Target, a transposase of the InsO family from Pseudomonadota (possibly one domain of it): MFHAPAPNRLWLSDFTYVSTWVGFVYVAFVIDSYARRIVGWRVSRTAHASFVLDALEQALHERRPAHRGGLVHHSDRGSQYVSIRYTERLAEAGIEPSVGSVGDSYDNALAETINGLYKAEVIHRRGPWRSFEAVEFATLTWVDWFNHRRLLEPIGNIPPAEAEERYDVMLGEQQMAA

Starting design, a 73-residue minibinder: NEEIIALIKSALKLYRALRYSGSDGRDARRLKRIAIELARIYDDDDISEDDVAAIAREIREVEEARRRFRRRQ

Co-folded model of the target and the binder:
């Protein structure tokens, strides 16, 4: 079980789906566990490995973690996450994989909690869903709001981005004092 | 509404393309912010033609900068 002492130490990936008038739409998230920040997401018409990979690519681009810098990526054993494409991309980035065992790991529970908030705050609140674009655009605005405005009790009733900003300030002060 | 949908799709497409270009990320962050702003305008259905024109111009500026970068290849 991992407890992240800093950003870019433990990422969690999971996905869910949304029923729309034009079929199912799939939504993947990558979450940095330090402050519960959503660092990657993708809405897709298919559940192939490509959409979870695109979410990972977003996280990699936006976070630019150090190669072999101690980042662990955790997911369940879903076929998308154990695919050769996904596991090779993690290896290329120098990220250690972790795939779920059975049971109540903190990492699995956190990903399920974020999916649950997405379902409650987006899927159920703003339905019915007429199109892929409706889901994609709603997800785009929700992720931005979640990271920058939503207050999360487990991190001290501040938004994820603020918690990371405080960490960056603290780290800069330590480096200057050294 | 069709114009706004097309602009959001264009911004997201260009955002994804910029992730592969190796550029610093300033343009990618700008496009993501543009897409978020447009999605909020789309949700409110309170669209100003002046606002849409200004945003379309910002997207074109990023597209032109990307084309100049690619021509150096």

The site was mostly helical. On the target, one side was polar (D54, E57, Q58, H61, E62 and loop residue R64), while the other set F137, L140, T141 and V143 among the acidic E133, E136 and D144. Strand residues W41 and R42 also contributed. The binder faced this surface mainly with its first two helices. All structures and binding effects described here were computed rather than measured.

## Step 1: position 9

K9→H replaced a helix 1 lysine that formed a salt bridge with target E133. The predicted effect on binding was unfavorable, and the starting sequence remained the working design. Histidine lay against target E133 and F137 and hydrogen-bonded to E136, but this mostly neutral side chain apparently could not make up for the lost charge pair.

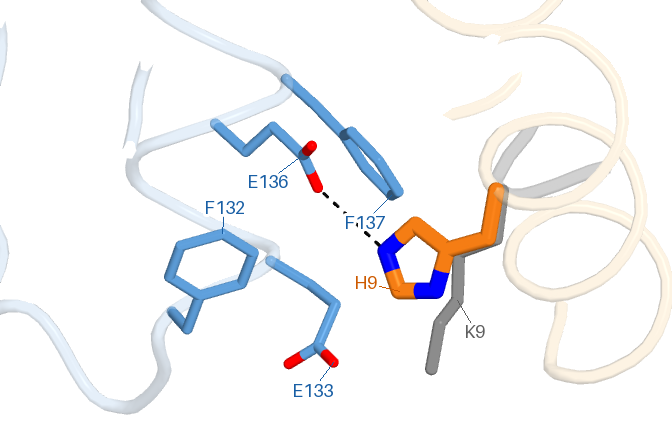
K9→H near target E133, E136 and F137, with the old side chain in gray, the new one in orange and target residues in blue. Dashes in these pictures mark polar contacts in a single prediction; the discussion ignores those that don't recur across predictions.

## Step 2: position 5

I5→V shortened a helix 1 side chain resting on target F137. Predicted affinity was essentially unchanged, and isoleucine was retained. Valine still reached F137, suggesting that the extra carbon added little.

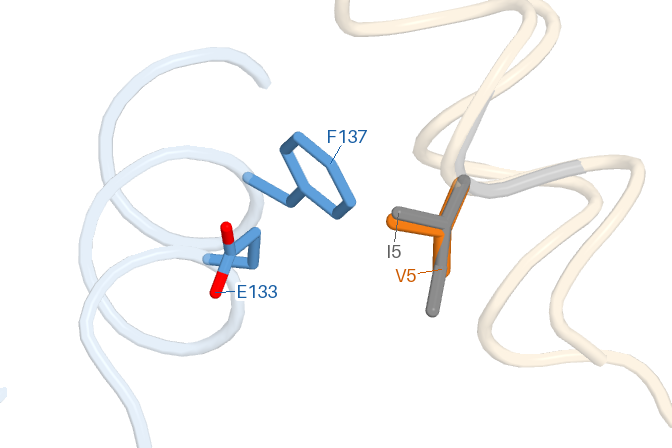
I5→V beside target E133 and F137.

## Step 3: positions 15, 16, 24 and 43

The replacements were Y15→R + R16→S + D24→M + D43→Q. In helix 1, Y15 had hydrogen-bonded to target Q58 and E62, while R16 paired with target E136 and lay against the like-charged R42. In the loops, D24 grazed target R64 and D43 paired with target R126.

Compared with the working design, the variant showed a large loss of predicted affinity and was discarded. It could not be placed reliably on the target. Disturbing so many polar contacts at once was a plausible cause.

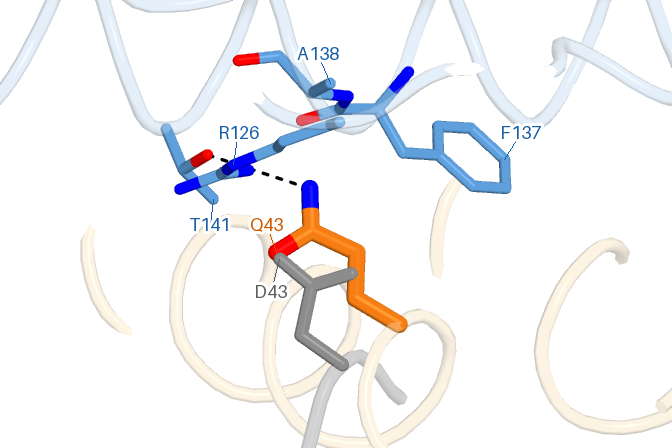
D43→Q near target R126, F137 and T141.

## Step 4: positions 5, 19, 32 and 39

This step combined I5→P + R19→P + K32→H + A39→L. I5 had touched target F137, and R19 had hydrogen-bonded to the backbone of target D54 while lying along Q58 and H61. In helix 2, K32 paired with target E62, and A39 brushed target F137, L140 and T141.

The variant was predicted to be an inferior binder and was dropped. Its pose shifted: H32 met target W41 and L39 met target L140 and D144, but neither proline held a contact. Binder K9 lost its salt bridge and Y15 its hydrogen bonds. Proline lacks a backbone NH, so the prolines may have distorted helix 1.

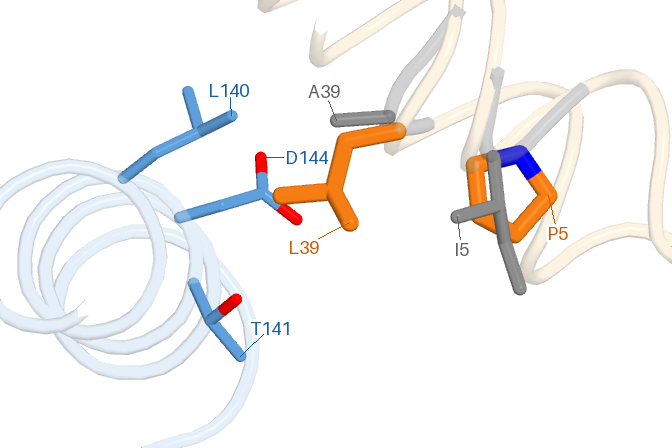
A39→L and I5→P, with target L140, T141 and D144 drawn and the old binder laid onto the new pose.

## Step 5: position 32

K32→Y was tested alone, replacing the lysine paired with target E62. The calculations indicated that it favored complex formation, and it entered the working design. Tyrosine hydrogen-bonded to target W41 and lay against both W41 and L140. Binder K9 also gained contact with target F137, although Y15 lost its bond to target E62. An aromatic ring with a polar tip probably suited this largely hydrophobic spot better than a flexible charged chain.

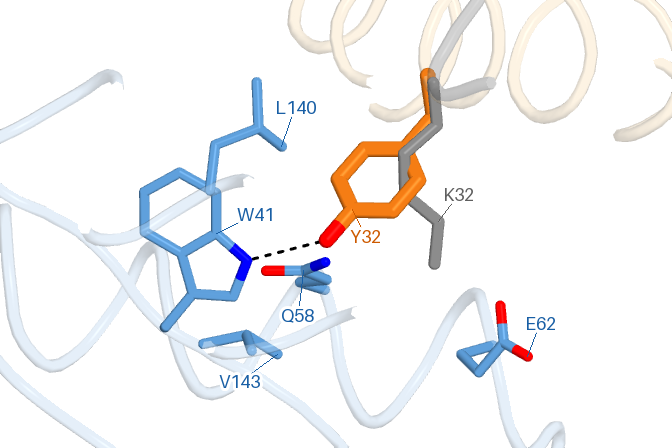
K32→Y among target W41, Q58, E62 and L140.

## Step 6: positions 3, 5, 8 and 40

The replacements were E3→R + I5→T + I8→V + R40→K. In helix 1, E3 had no lasting target contact, while I5 and I8 touched target F137. In helix 2, R40 paired with target D144.

The modelled effect was favorable, and all four were carried forward. T5 contacted target E133 and F137, V8 stayed on F137, and K40 lay against target T141. Binder A39 settled onto F137, while the salt bridges from positions 40 and 43 disappeared. Smaller side chains may have eased the fit around F137, and R3 may have complemented the acidic site from a distance, but no single replacement could be credited.

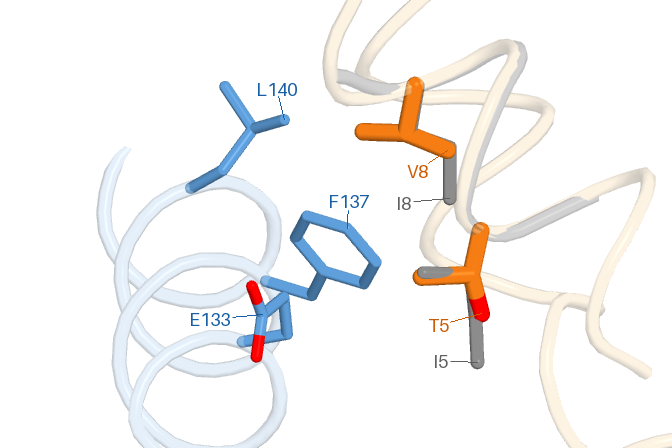
I5→T and I8→V near target E133, F137 and L140.

## Step 7: positions 8, 16, 36 and 39

This step made V8→Q + R16→K + I36→L + A39→E. V8 and A39 had flanked target F137, R16 now paired with both target D54 and E136, and I36 rested on target L140 and D144.

Predicted affinity fell sharply, and the set was rejected. No dependable binding mode emerged. Polar groups beside F137 may have been costly to bury, and lysine may have been unable to bridge both acids as arginine did.

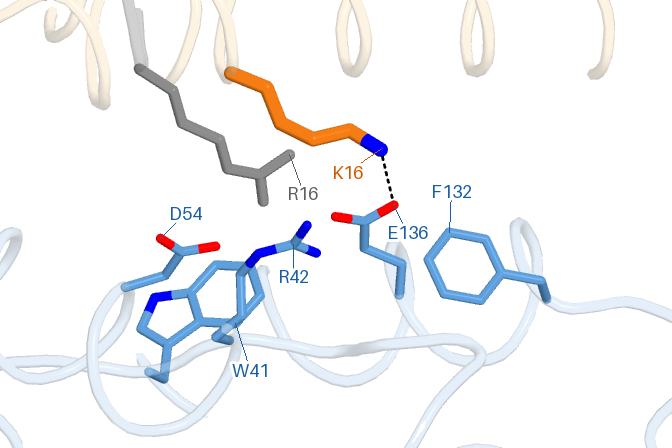
R16→K near target R42, D54 and E136.

## Step 8: position 49

E49→W replaced a helix 3 residue with no persistent target contact. Relative to the working design, the variant showed a large drop in computed affinity and was not kept. Its placement on the target was uncertain. The contacts did not explain this, although a bulky ring might have disturbed the binder's fold.

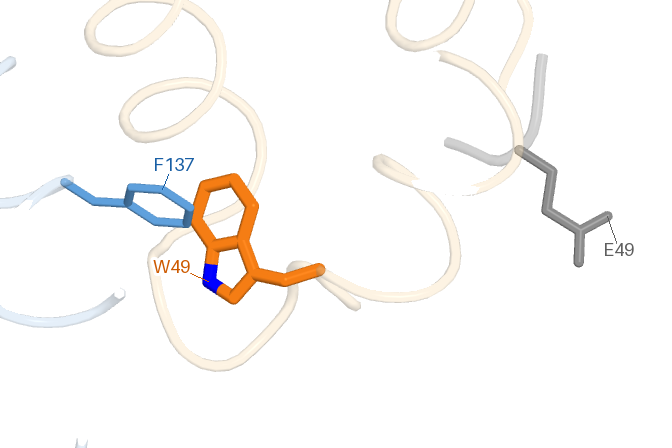
E49→W and target F137, with the variant laid onto the earlier design's pose.

## Step 9: position 40

K40→R restored the original residue where lysine touched target T141. The variant was predicted to be on par with the working design, so lysine stayed. Arginine kept the T141 contact and regained the salt bridge to target D144, but binder Y20 lost its hydrogen bond to target D54 and its contact with E57. These changes may have offset each other.

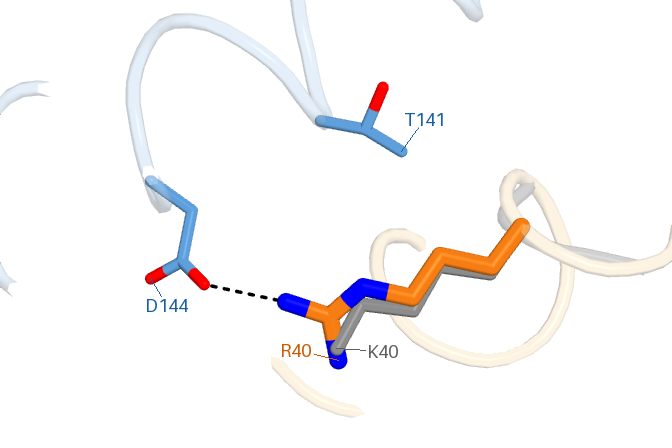
K40→R beside target T141 and D144.

## Step 10: positions 28, 32, 36 and 42

The replacements were A28→L + Y32→N + I36→L + Y42→W. A28 had skimmed target H61, Y32 engaged target W41 and L140, I36 touched target L140 and D144, and loop residue Y42 lay against target F137.

The calculations indicated that the set strongly disfavored complex formation, and it was abandoned. No trustworthy complex was obtained. Removing the ring at position 32 was a likely contributor given step 5, although the other replacements could also have mattered.

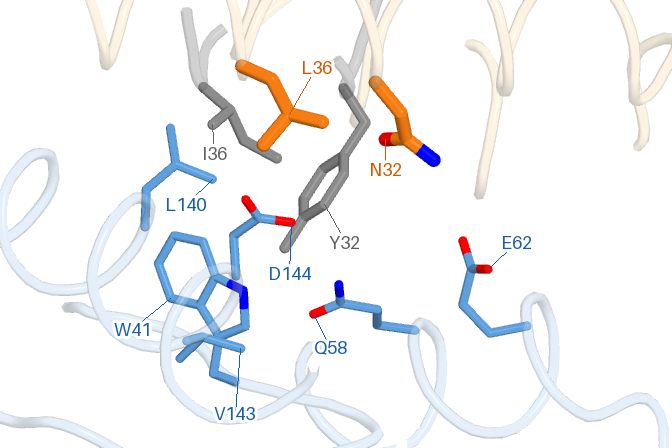
I36→L and Y32→N near target W41, L140 and D144, with the variant laid onto the earlier design's pose.

## Step 11: positions 5, 9, 16 and 42

This step combined T5→F + K9→R + R16→E + Y42→V. T5 and K9 had touched target E133 and F137, with K9 bridging to E133. R16 paired with target D54 and E136, and Y42 contacted target F137.

The predicted effect was unfavorable, and none was adopted. F5 and R9 preserved their predecessors' contacts, but V42 and binder A39 lost F137. E16 paired with target R42 yet sat near the like-charged E136, and binder R19 lost its salt bridge to target D54. Both the charge reversal and the poorer coverage of F137 may have hurt.

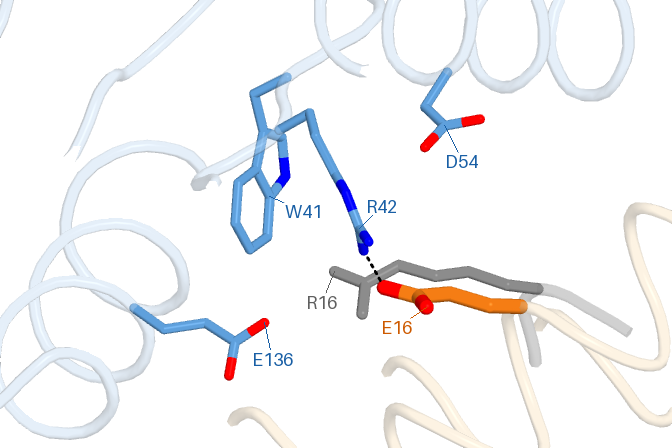
R16→E among target R42, D54 and E136.

## Step 12: position 25

G25→D added a side chain to a loop glycine that only grazed target H61 and R64. Modelled affinity stayed about the same, and glycine was retained. Aspartate hydrogen-bonded to H61 and formed a salt bridge with R64. Such peripheral contacts probably gained little because water competed for the same groups.

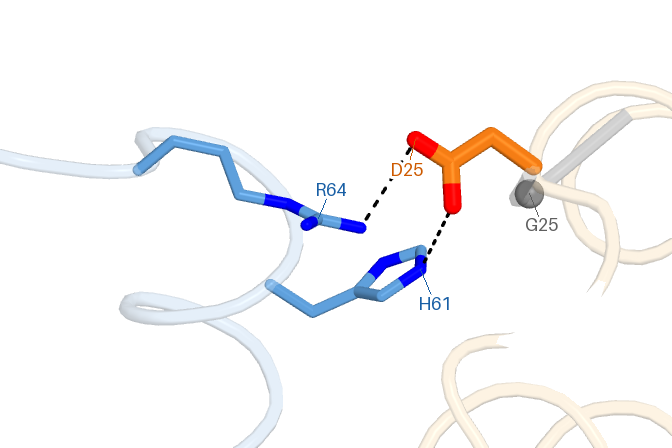
G25→D beside target H61 and R64.

## Step 13: positions 8, 16, 19 and 36

The replacements were V8→M + R16→D + R19→T + I36→Y. V8 had touched target F137, and I36 target L140 and D144. Both arginines paired with target D54, with R16 also reaching target E136 and R19 lying along target Q58 and H61.

Against the working design, the variant showed a steep loss of predicted affinity and was set aside. Its binding mode was unresolved. Losing both arginines probably spoiled the match to the target's acids, and the larger side chains may have added crowding.

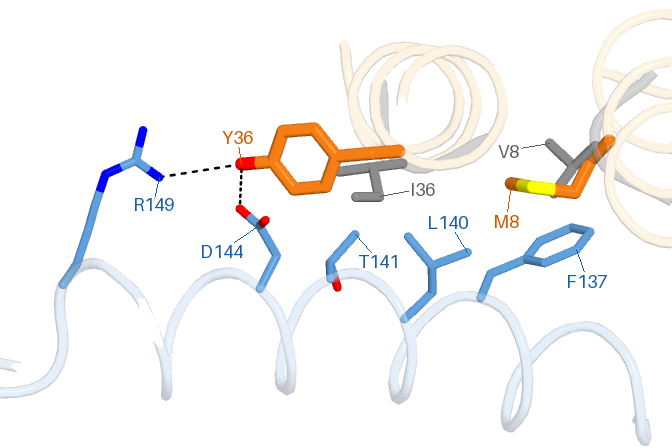
I36→Y and V8→M near target F137, L140 and D144.

## Step 14: positions 8, 16, 36 and 42

This step made V8→F + R16→E + I36→V + Y42→K. V8 and Y42 had contacted target F137, R16 bridged target D54 and E136, and I36 met target L140 and D144.

The variant was predicted to be a much poorer binder and was not retained. F8 spread across target E136, F137 and L140, V36 and K42 kept the earlier contacts, and E16 paired with target R42. However, binder K9 lost target F137, L12 lost target L140, and R19 lost its bridge to target D54. The bulky F8 may have displaced its neighbors, compounding the loss of R16's salt bridges.

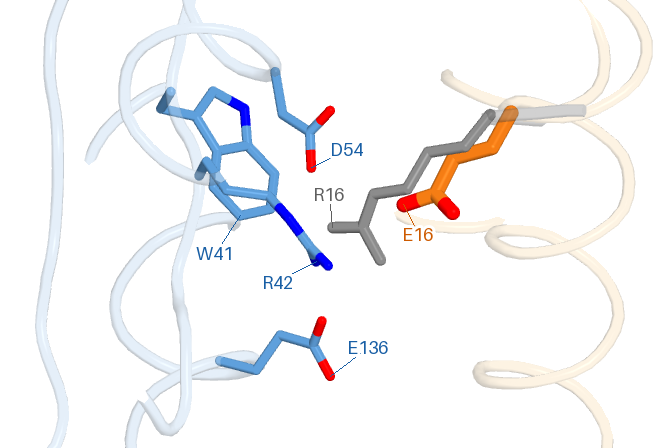
R16→E near target W41, R42, D54 and E136.

## Step 15: positions 5, 12, 19 and 24

The replacements were T5→S + L12→V + R19→N + D24→E. T5 had touched target E133 and F137, and helix 1 residue L12 target E136 and L140. R19 engaged target D54, Q58 and H61, while D24 brushed target R64.

The calculations indicated that complex formation was strongly disfavored, so the working design stood. The variant could not be positioned with any certainty. Shortening three side chains along helix 1 plausibly left gaps at the interface.

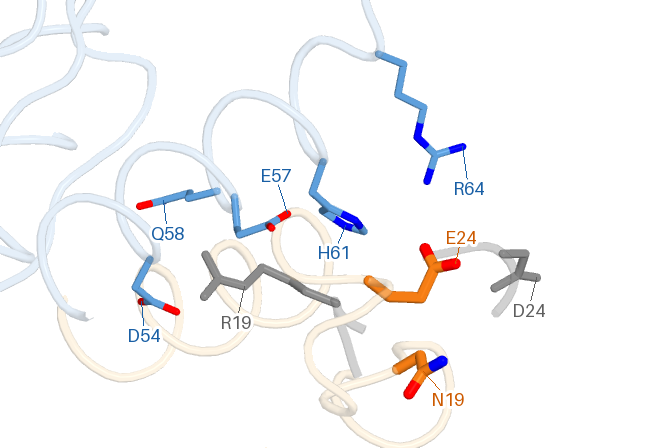
R19→N and D24→E near target D54, Q58, H61 and R64, with the variant laid onto the earlier design's pose.

## Step 16: positions 8, 24, 35 and 40

This step combined V8→I + D24→S + A35→G + K40→H. V8 had contacted target F137 and K40 target T141, whereas D24 and helix 2 residue A35 only skimmed target R64 and L140, respectively.

There was no appreciable predicted effect, and the set was not adopted. I8, G35 and H40 kept the earlier contacts, S24 made none, and binder K9 lost touch with target F137. These positions appeared to tolerate modest changes.

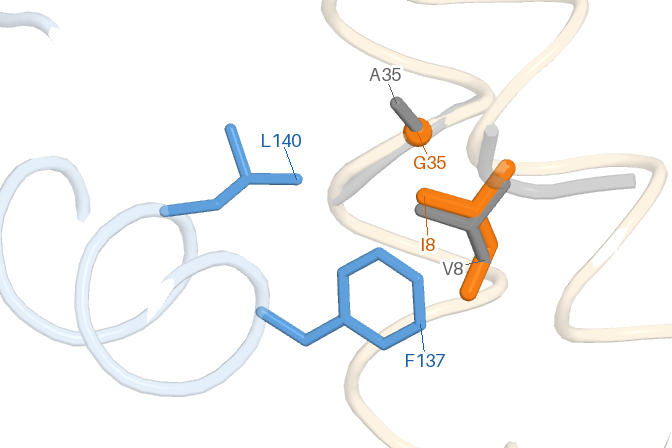
V8→I and A35→G beside target F137 and L140.

## Step 17: positions 5, 20, 25 and 32

The replacements were T5→I + Y20→E + G25→D + Y32→L. T5 had touched target E133 and F137, and helix 1 residue Y20 hydrogen-bonded to target D54 and lay against E57. G25 grazed target H61 and R64, while Y32 engaged target W41 and L140.

The set lowered predicted affinity and was dropped. I5 kept only F137, D25 held no contact, and E20 sat near the like-charged D54. L32 touched W41 without a hydrogen bond, and binder Y15 and I36 lost target Q58 and L140, respectively. Since G25→D alone had been neutral, the tyrosine replacements were likelier causes.

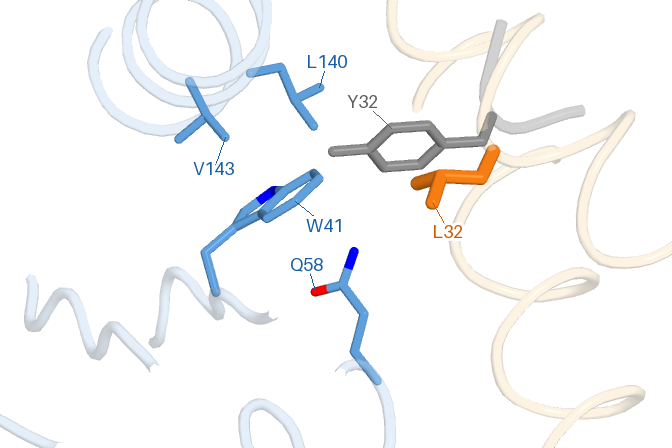
Y32→L near target W41, Q58 and L140.

## Step 18: position 31

L31→A truncated a helix 2 residue that made no sustained target contact. Compared with the working design, the variant showed a loss of computed affinity, and leucine was kept. Alanine made no contact either, and binder Y20 lost touch with target E57. Leucine may have helped hold the binder's helices in position, but the contacts alone did not establish this.

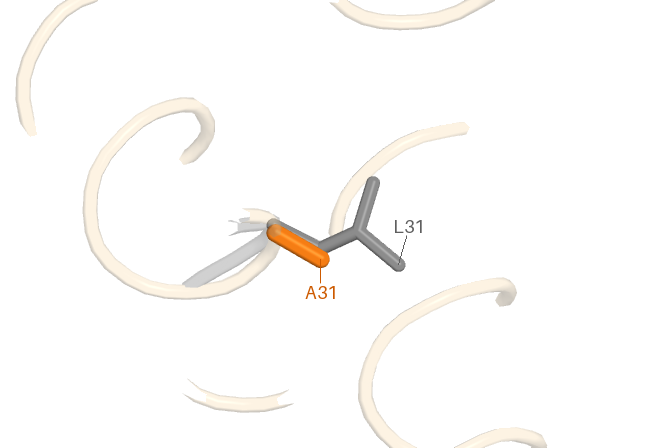
L31→A, with no target residue close enough to be drawn.

## The final design

The best design came from step 6 and carried E3→R + I5→T + I8→V + K32→Y + R40→K. It was predicted to bind far better than the start, with a confidently modelled interface.

Final sequence: NERITALVKSALKLYRALRYSGSDGRDARRLYRIAIELAKIYDDDDISEDDVAAIAREIREVEEARRRFRRRQ

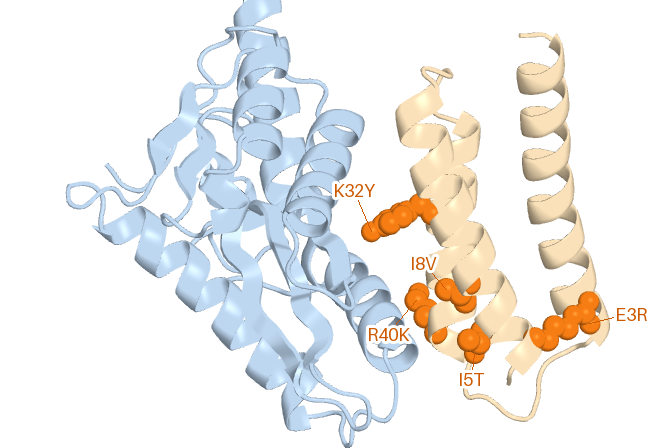
The final complex, with the target in pale blue, the binder in pale orange and side chains that differ from the start as orange spheres.

The predictions favored a binder that surrounded target F137 with compact side chains at positions 5, 8 and 39 and a tyrosine at 42, and covered target L140 with L12 and I36. Tyrosine at binder position 32, hydrogen-bonded to target W41, gave the only gain traceable to a single replacement.

The target's acids were best met by positive side chains: binder K9 for E133, R16 for D54 and E136, R19 for D54, and R33 for D144. Binder Y15 and Y20 added hydrogen bonds to target Q58 and D54. Every variant altering position 16, 19, 36 or 42 fared worse, although none was altered alone. Position 40 accepted lysine or arginine, and an extra salt bridge from position 25 brought no predicted benefit.

The predictions argued against histidine at position 9 and, less directly, against prolines in helix 1, acids at 16 or 20, and charged or bulky additions at 8 or 39. They also favored keeping binder L31 and E49, whose replacement was costly even though neither held a contact with the target.